Editing a nanobody against a KEOPS complex subunit

The starting design is a nanobody that lays its CDR3 loop along a strand of its target, a subunit of the KEOPS complex. All structures and outcomes here come from modelling, and none has been checked at the bench. Residues are numbered sequentially along each chain, without an antibody numbering scheme.

Target sequence: MRAAVTMVEVETEMAWVGDLAKAEALLSAIEGHDSADIELVTECDGEQAGIRIIVKGNDLREVREQVDSLLAALASAEAEYDSNN

Starting nanobody: EVQLLESGGGLVQAGDSLRLSCAASGRTSSINSMGWFRQAPGKEREFVAAIILSSGSAYYADSVKGRFTISRDNAKNTVYLQMNSLKPEDTAIYYCAADLRGGGIIFHYEGGYDYWGQGTQVTVSS

Computed backbone of the complex, before any changes:
Amino acid sequence: MRAAVTMVEVETEMAWVGDLAKAEALLSAIEGHDSADIELVTECDGEQAGIRIIVKGNDLREVREQVDSLLAALASAEAEYDSNN
Amino acid sequence: EVQLLESGGGLVQAGDSLRLSCAASGRTSSINSMGWFRQAPGKEREFVAAIILSSGSAYYADSVKGRFTISRDNAKNTVYLQMNSLKPEDTAIYYCAADLRGGGIIFHYEGGYDYWGQGTQVTVSS
Repeated sequence: MRAAVTMVEVETEMAWVGDLAKAEALLSAIEGHDSADIELVTECDGEQAGIRIIVKGNDLREVREQVDSLLAALASAEAEYDSNN
Repeated sequence: EVQLLESGGGLVQAGDSLRLSCAASGRTSSINSMGWFRQAPGKEREFVAAIILSSGSAYYADSVKGRFTISRDNAKNTVYLQMNSLKPEDTAIYYCAADLRGGGIIFHYEGGYDYWGQGTQVTVSS
């Protein structure tokens, strides 16, 4: 990495929020998602929970592609959960 | 098309409270979440808080947790930001934002939101 170049790694953050049981199921379903530079952080507040998702990449297009892939996986997992609960 | 209109900004003293409102109009039935960003002079727009309209689940930036509360009134298509224990660091233009796609997701970055208000100024003097 060149120290002389002002490099701001492209970073986005989002959170899925809802009840704890659903958050745990979704987290389990998406932790195997094959994406580089993704951090998943679970936060609990009583029976409510959040899954913090931080996606980093070299440029906006790369990050957007990773986010879209993750959101698709999350949508699929959420649909699976909703159909069983 | 969705239009967002903020109100409730003003000049207050440190320690005071202020309540912001954001009323949505237009095709509001497709809104997934609404929330607030703020921008201080010379700084980038930063996430403050947002709420999922269907569930009422909310998420807050660490800098405002415990002091700010976001709430909703779905009958009025309006969200509120109750700001307590205000500090000079809270001085900013506060923008309302709406997202149409996230499901249970609250985006913490500008690009995640489809519609924006014009902003309302909050100034907290010491």

In CDR3, G104, I106 and H108 form backbone hydrogen bonds with the target's V17, A15 and E13, respectively. Nanobody I105 rests against target M14 and W16 and the helical leucines L71 and L74, while F107 touches M14 and L71, and Y109 touches T12. From CDR2, I52, S57 and Y59 gather around target V17. Salt bridges join nanobody K65 to target E43 and nanobody R101 to target D68.

Every edit is to the nanobody. Each variant is compared with the baseline, the best design so far, which at first is the starting design.

1. What does H108→P do in CDR3? The variant underperforms in silico. Histidine hydrogen-bonds to target E13, including backbone to backbone, and lies against E13 and M14. Proline has neither a backbone NH nor a polar side chain, which may weaken that pairing, but the variant has no reliable pose to confirm it.

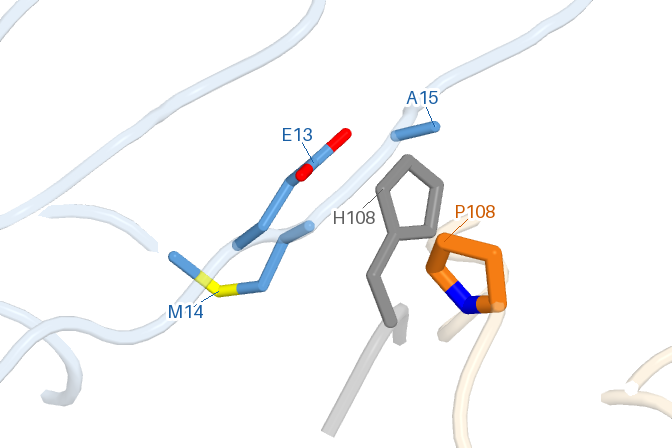
H108→P beside target E13, M14 and A15, with the old side chain gray, the new one orange and target residues blue. Only one of the repeated predictions is pictured each time, with dashes for its possible hydrogen bonds; the discussion ignores those that don't recur across predictions.

2. How do the larger aromatic rings of H108→Y + Y109→W fare? The pair ranks worse. The original residues cover target T12, E13 and M14, and the replacements cannot be placed with confidence. Extra bulk may fit poorly here, though neither edit can be blamed alone.

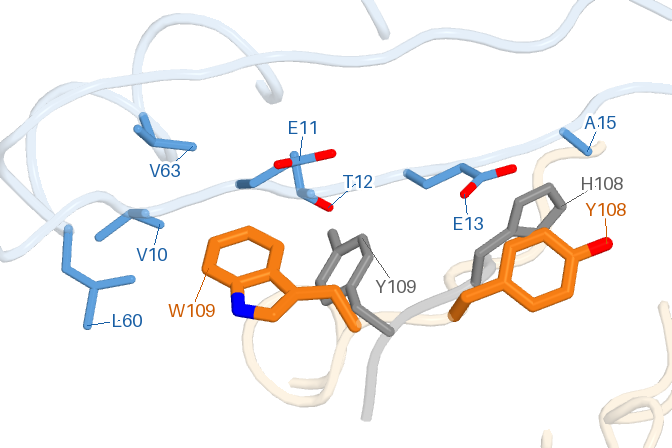
H108→Y + Y109→W near target V10, T12, E13 and L60.

3. What follows from adding a side chain with G104→S? The edit is expected to enhance affinity and enters the baseline. Serine keeps glycine's backbone bond to target V17, adds contact with W16 and hydrogen-bonds to E78 on a helix. These additions plausibly outweigh a new approach of like charges, nanobody K65 and target R52.

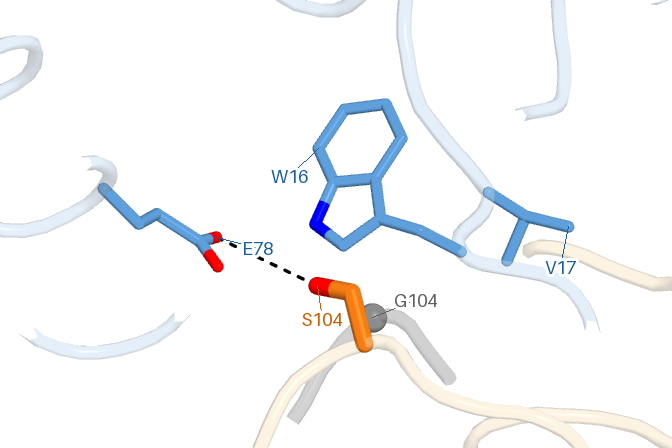
G104→S with target W16, V17 and E78.

4. With S104 in place, what does H108→P do? The calculation disfavors it. Histidine's hydrogen bonds to target E13 are again at stake, but the proline variant's pose is too uncertain to show what becomes of them.

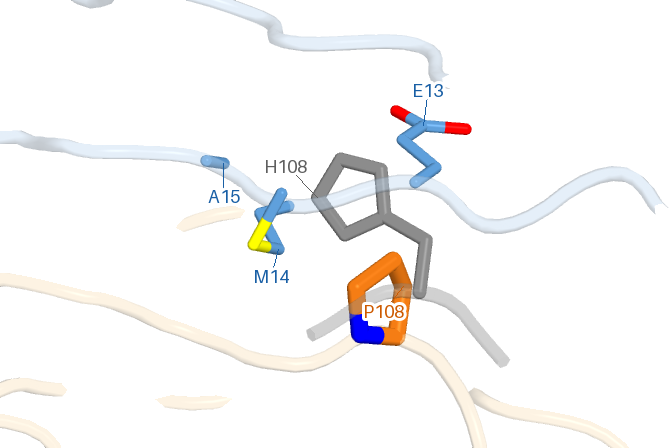
H108→P with target E13, M14 and A15.

5. How does Y109→E, an acid in place of a ring, compare? It ranks far worse. Tyrosine lies against target T12, whereas the glutamate variant finds no dependable pose. Losing the ring and bringing negative charge toward target E11 and E13 could both contribute.

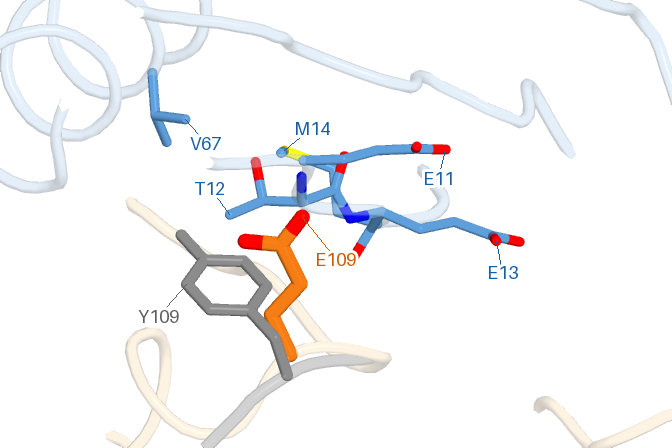
Y109→E laid onto the baseline's pose, near target E11, T12 and E13.

6. Further along CDR3, what is the effect of G111→M? It is expected to reduce affinity sharply. G111 has no lasting contact with the target and the variant's placement is uncertain, so contacts offer no explanation. The loop may need glycine's small size or backbone freedom here.

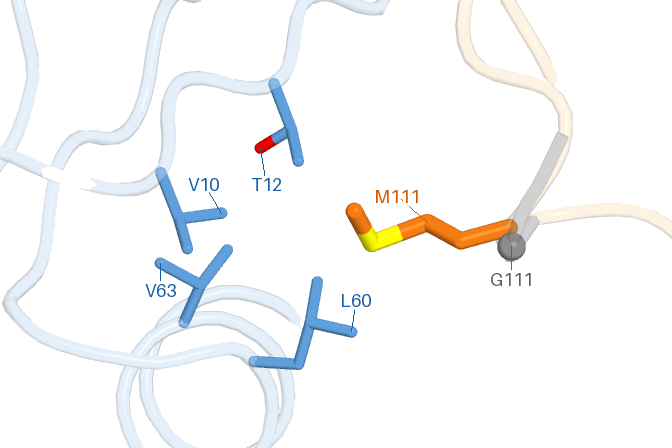
G111→M laid onto the baseline's pose, near target V10, T12, L60 and V63.

7. What comes of adding a hydroxyl with F107→Y? The variant outperforms the baseline in silico and replaces it. Both rings sit against target M14, and the hydroxyl gains no clear partner. Elsewhere, target R52 loses both its hydrogen bond to nanobody Y59 and its like-charge neighbor K65. These mixed changes leave the gain unexplained.

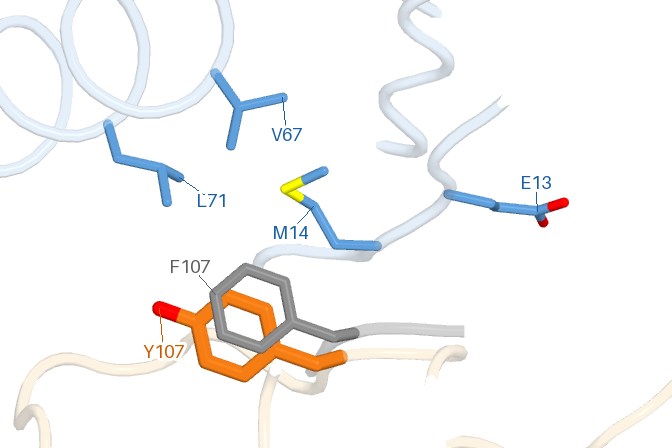
F107→Y with target E13, M14, V67 and L71.

8. How does H108→P fare alongside S104 and Y107? It ranks worse. Proline still touches target E13 but loses the hydrogen bonds to it and the contact with M14. Neighboring Y109 also leaves target T12 and E13, suggesting that this end of the loop loosens.

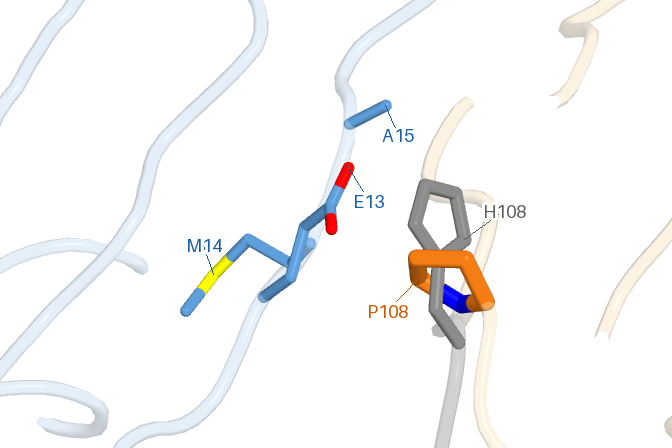
H108→P beside target E13, M14 and A15.

9. What happens when S104→A removes a hydroxyl? The ranking is essentially unchanged, and serine stays. Alanine gives up the hydrogen bond to target E78 but keeps the W16 contact and the backbone bond to V17. Serine's benefit therefore seems to come mainly from its contact with W16.

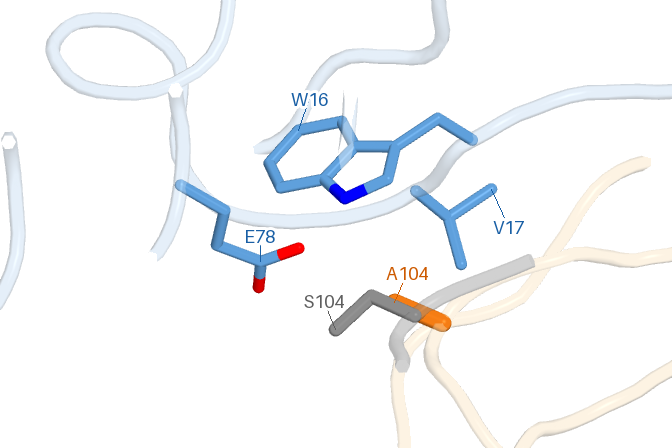
S104→A with target W16, V17 and E78.

10. How does the target respond to I105→R? The calculation strongly disfavors it. Isoleucine nestles among target M14, W16 and L71, while the arginine variant has no trustworthy pose. A long, charged side chain is probably costly to bury in so hydrophobic a patch.

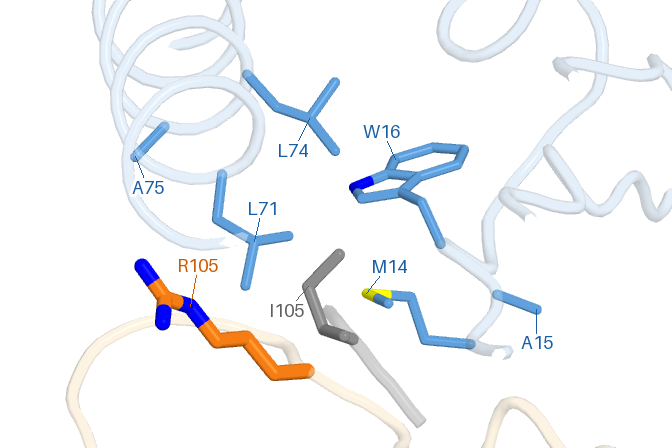
I105→R laid onto the baseline's pose, among target M14, W16, L71 and L74.

11. What about shrinking one residue and enlarging another, as in I105→A + Y107→W? The variant underperforms badly in silico, and its binding mode is unresolved. Alanine would fill less of the space among target M14, W16 and L71, and tryptophan might crowd M14, but the two effects cannot be separated.

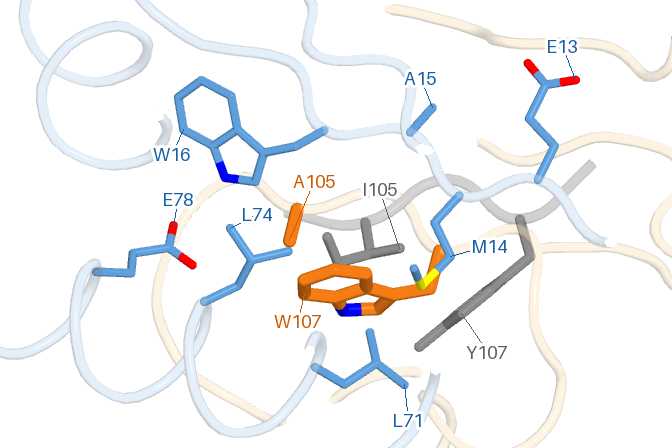
I105→A + Y107→W near target M14, W16, L71 and L74.

12. What results from pairing CDR2 and CDR3 edits in S57→I + I105→V? A large drop in affinity is expected. Valine touches the same target residues as isoleucine, M14, W16 and L71, while I57 keeps contact with V17 and adds Q48. The contacts do not account for the drop. Looser filling at 105 or excess bulk at 57 is possible, and neither is isolated.

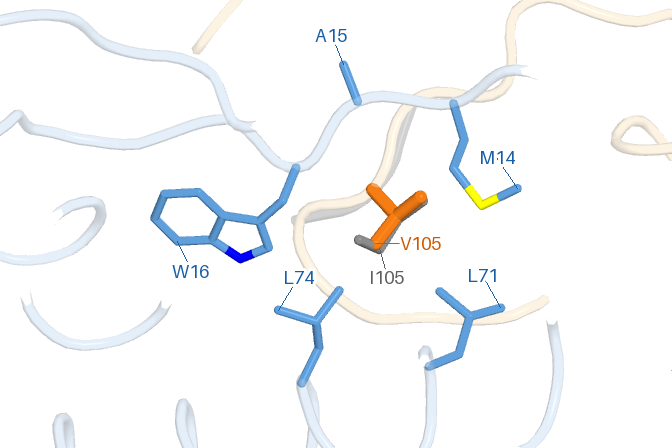
The I105→V edit among target M14, W16, L71 and L74.

13. With Y107 present, what does the reversal S104→G do? It ranks worse. The backbone bond to target V17 survives, but the contacts with W16 and E78 go, and nanobody Y109 slips off target E13. Since alanine matches serine, the missing W16 contact is the likelier cause.

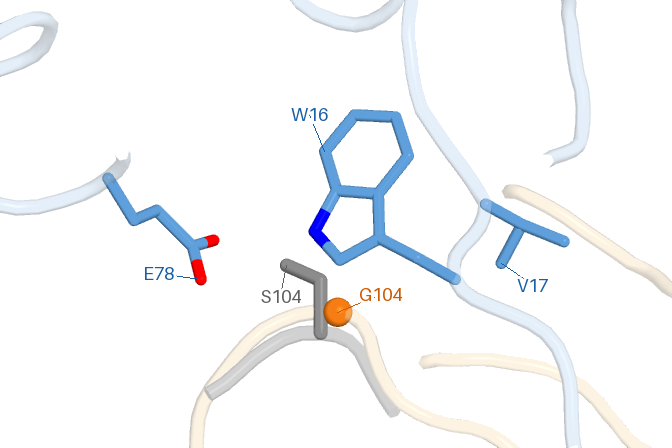
S104→G with target W16, V17 and E78.

14. What does G112→A change in CDR3? The calculation shows no real preference, so the baseline stands. Neither residue engages the target steadily. Nanobody I105 gains contact with target A15 while Y109 loses E13, and the loop seems to accommodate the methyl group.

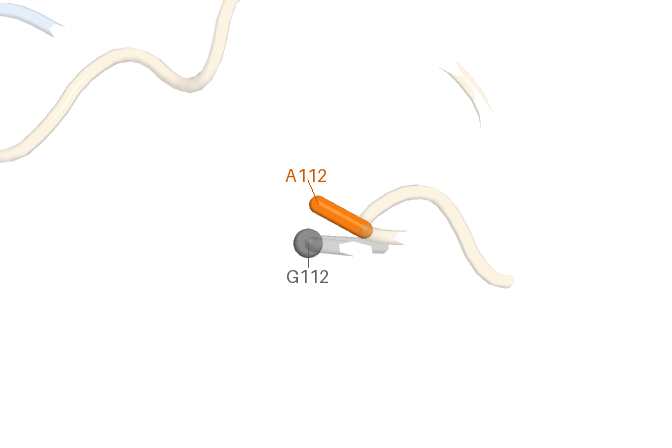
G112→A, with no target residue close enough to be drawn.

15. How does S104→T, with its extra methyl group, compare? It ranks far worse and cannot be positioned reliably. Threonine keeps a hydroxyl but branches right next to the backbone. That branch may crowd target W16 or disturb the pairing with V17, both of which serine and alanine handle well.

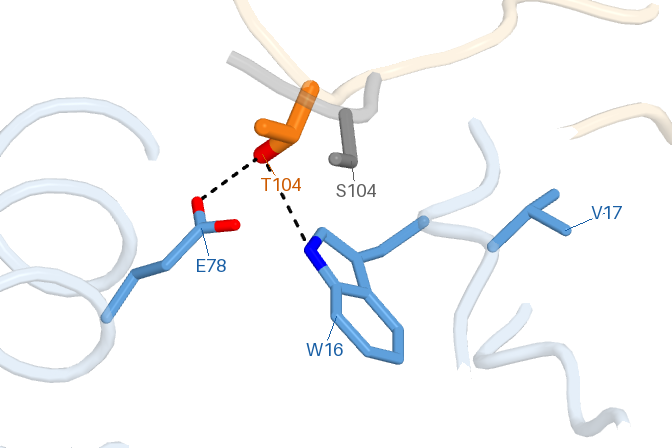
S104→T with target W16, V17 and E78.

16. What is the outcome of G102→S + S104→N? The calculation favors the pair, and both edits join the baseline. Position 102 makes no steady target contact before or after. Asparagine retains serine's contacts with target W16, V17 and E78. Its longer amide may meet them with better geometry, but this variant alone cannot assign the credit.

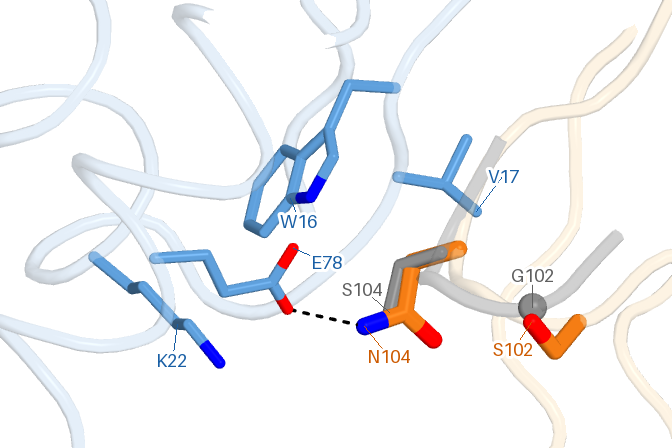
G102→S + S104→N near target W16, V17, K22 and E78.

17. On this baseline, what does H108→P do? It ranks about level, and histidine is retained. Proline again only touches target E13, while nanobody I105 loses target M14 and Y109 loses T12. A new hydrogen bond from nanobody Y59 to E13 may compensate, so the cost of proline appears to depend on the rest of the design.

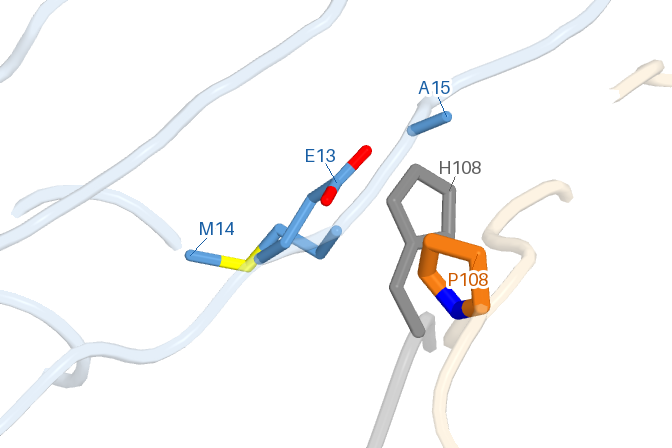
H108→P near target E13, M14 and A15.

18. What does N104→S do while S102 remains? It is expected to reduce affinity greatly. Serine has the same partners, target W16, V17 and E78, and nanobody Y59 and K65 even gain polar contacts with target E43. Contacts thus fail to explain the loss, but the comparison isolates asparagine as important in this background.

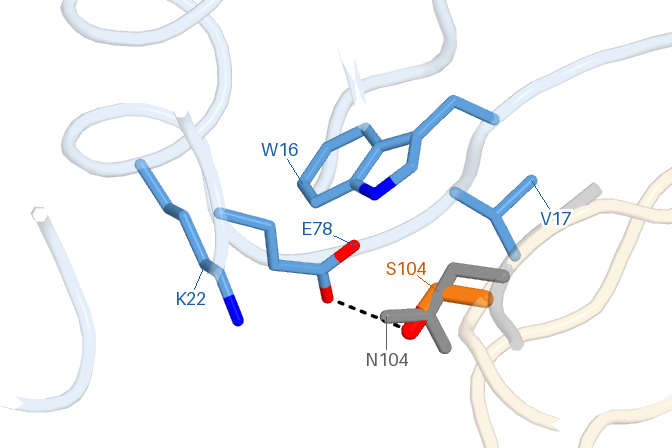
N104→S with target W16, V17, K22 and E78.

19. How do H108→P + G112→A behave together? The variant performs much like the baseline in silico and is not carried forward. Proline gives up histidine's hydrogen bonds to target E13 and its M14 contact, Y109 leaves target T12, and A112 has no steady partner. Nanobody Y59 again bonds to E13, possibly offsetting the losses.

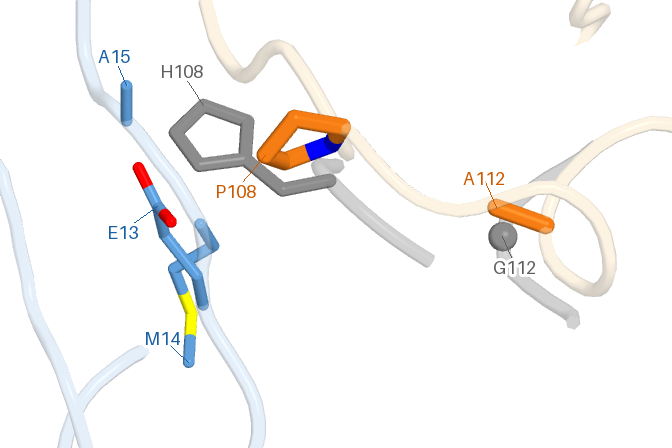
H108→P + G112→A near target E13, M14 and A15.

The best design overall is variant 16, which differs from the start by G102→S + G104→N + F107→Y. It ranks far better than the starting design, and its interface is predicted with confidence.

Final nanobody: EVQLLESGGGLVQAGDSLRLSCAASGRTSSINSMGWFRQAPGKEREFVAAIILSSGSAYYADSVKGRFTISRDNAKNTVYLQMNSLKPEDTAIYYCAADLRSGNIIYHYEGGYDYWGQGTQVTVSS

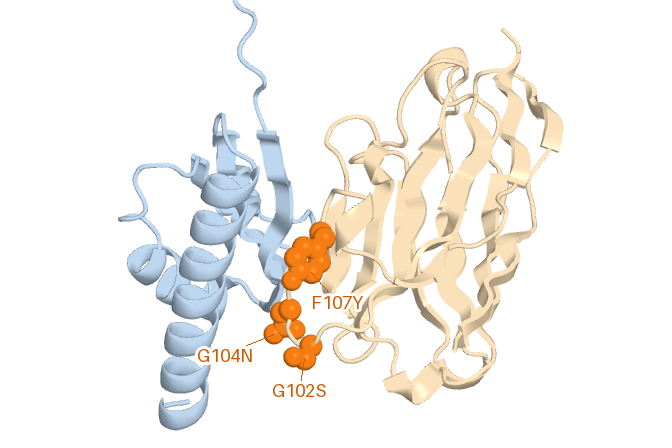
The whole final complex, with the target pale blue, the nanobody pale orange and the side chains that differ from the start as orange spheres.

For this target, the predictions favor a CDR3 that pairs its backbone with target E13, A15 and V17 through nanobody positions 108, 106 and 104. Position 104 does best with a side chain that reaches target W16 without branching next to the backbone. Asparagine, which also bonds to E78, leads; serine and alanine rank alike, and glycine and threonine fall behind them. At 105 the predictions favor hydrophobic isoleucine against target M14, W16 and L71, and at 107 tyrosine over phenylalanine against M14. Histidine at 108 and tyrosine at 109 suit target T12 to M14, with proline at 108 only ever breaking even.

Around this core, nanobody I52, S57, Y59 and I106 cover target V17, and framework D62 forms a salt bridge with target R52, although no variant probes these positions singly. The clearest edits to avoid are threonine at 104, arginine at 105, glutamate at 109 and methionine at 111. The calculation also disfavors both paired edits that shrink I105 and the pair that enlarges the rings at 108 and 109.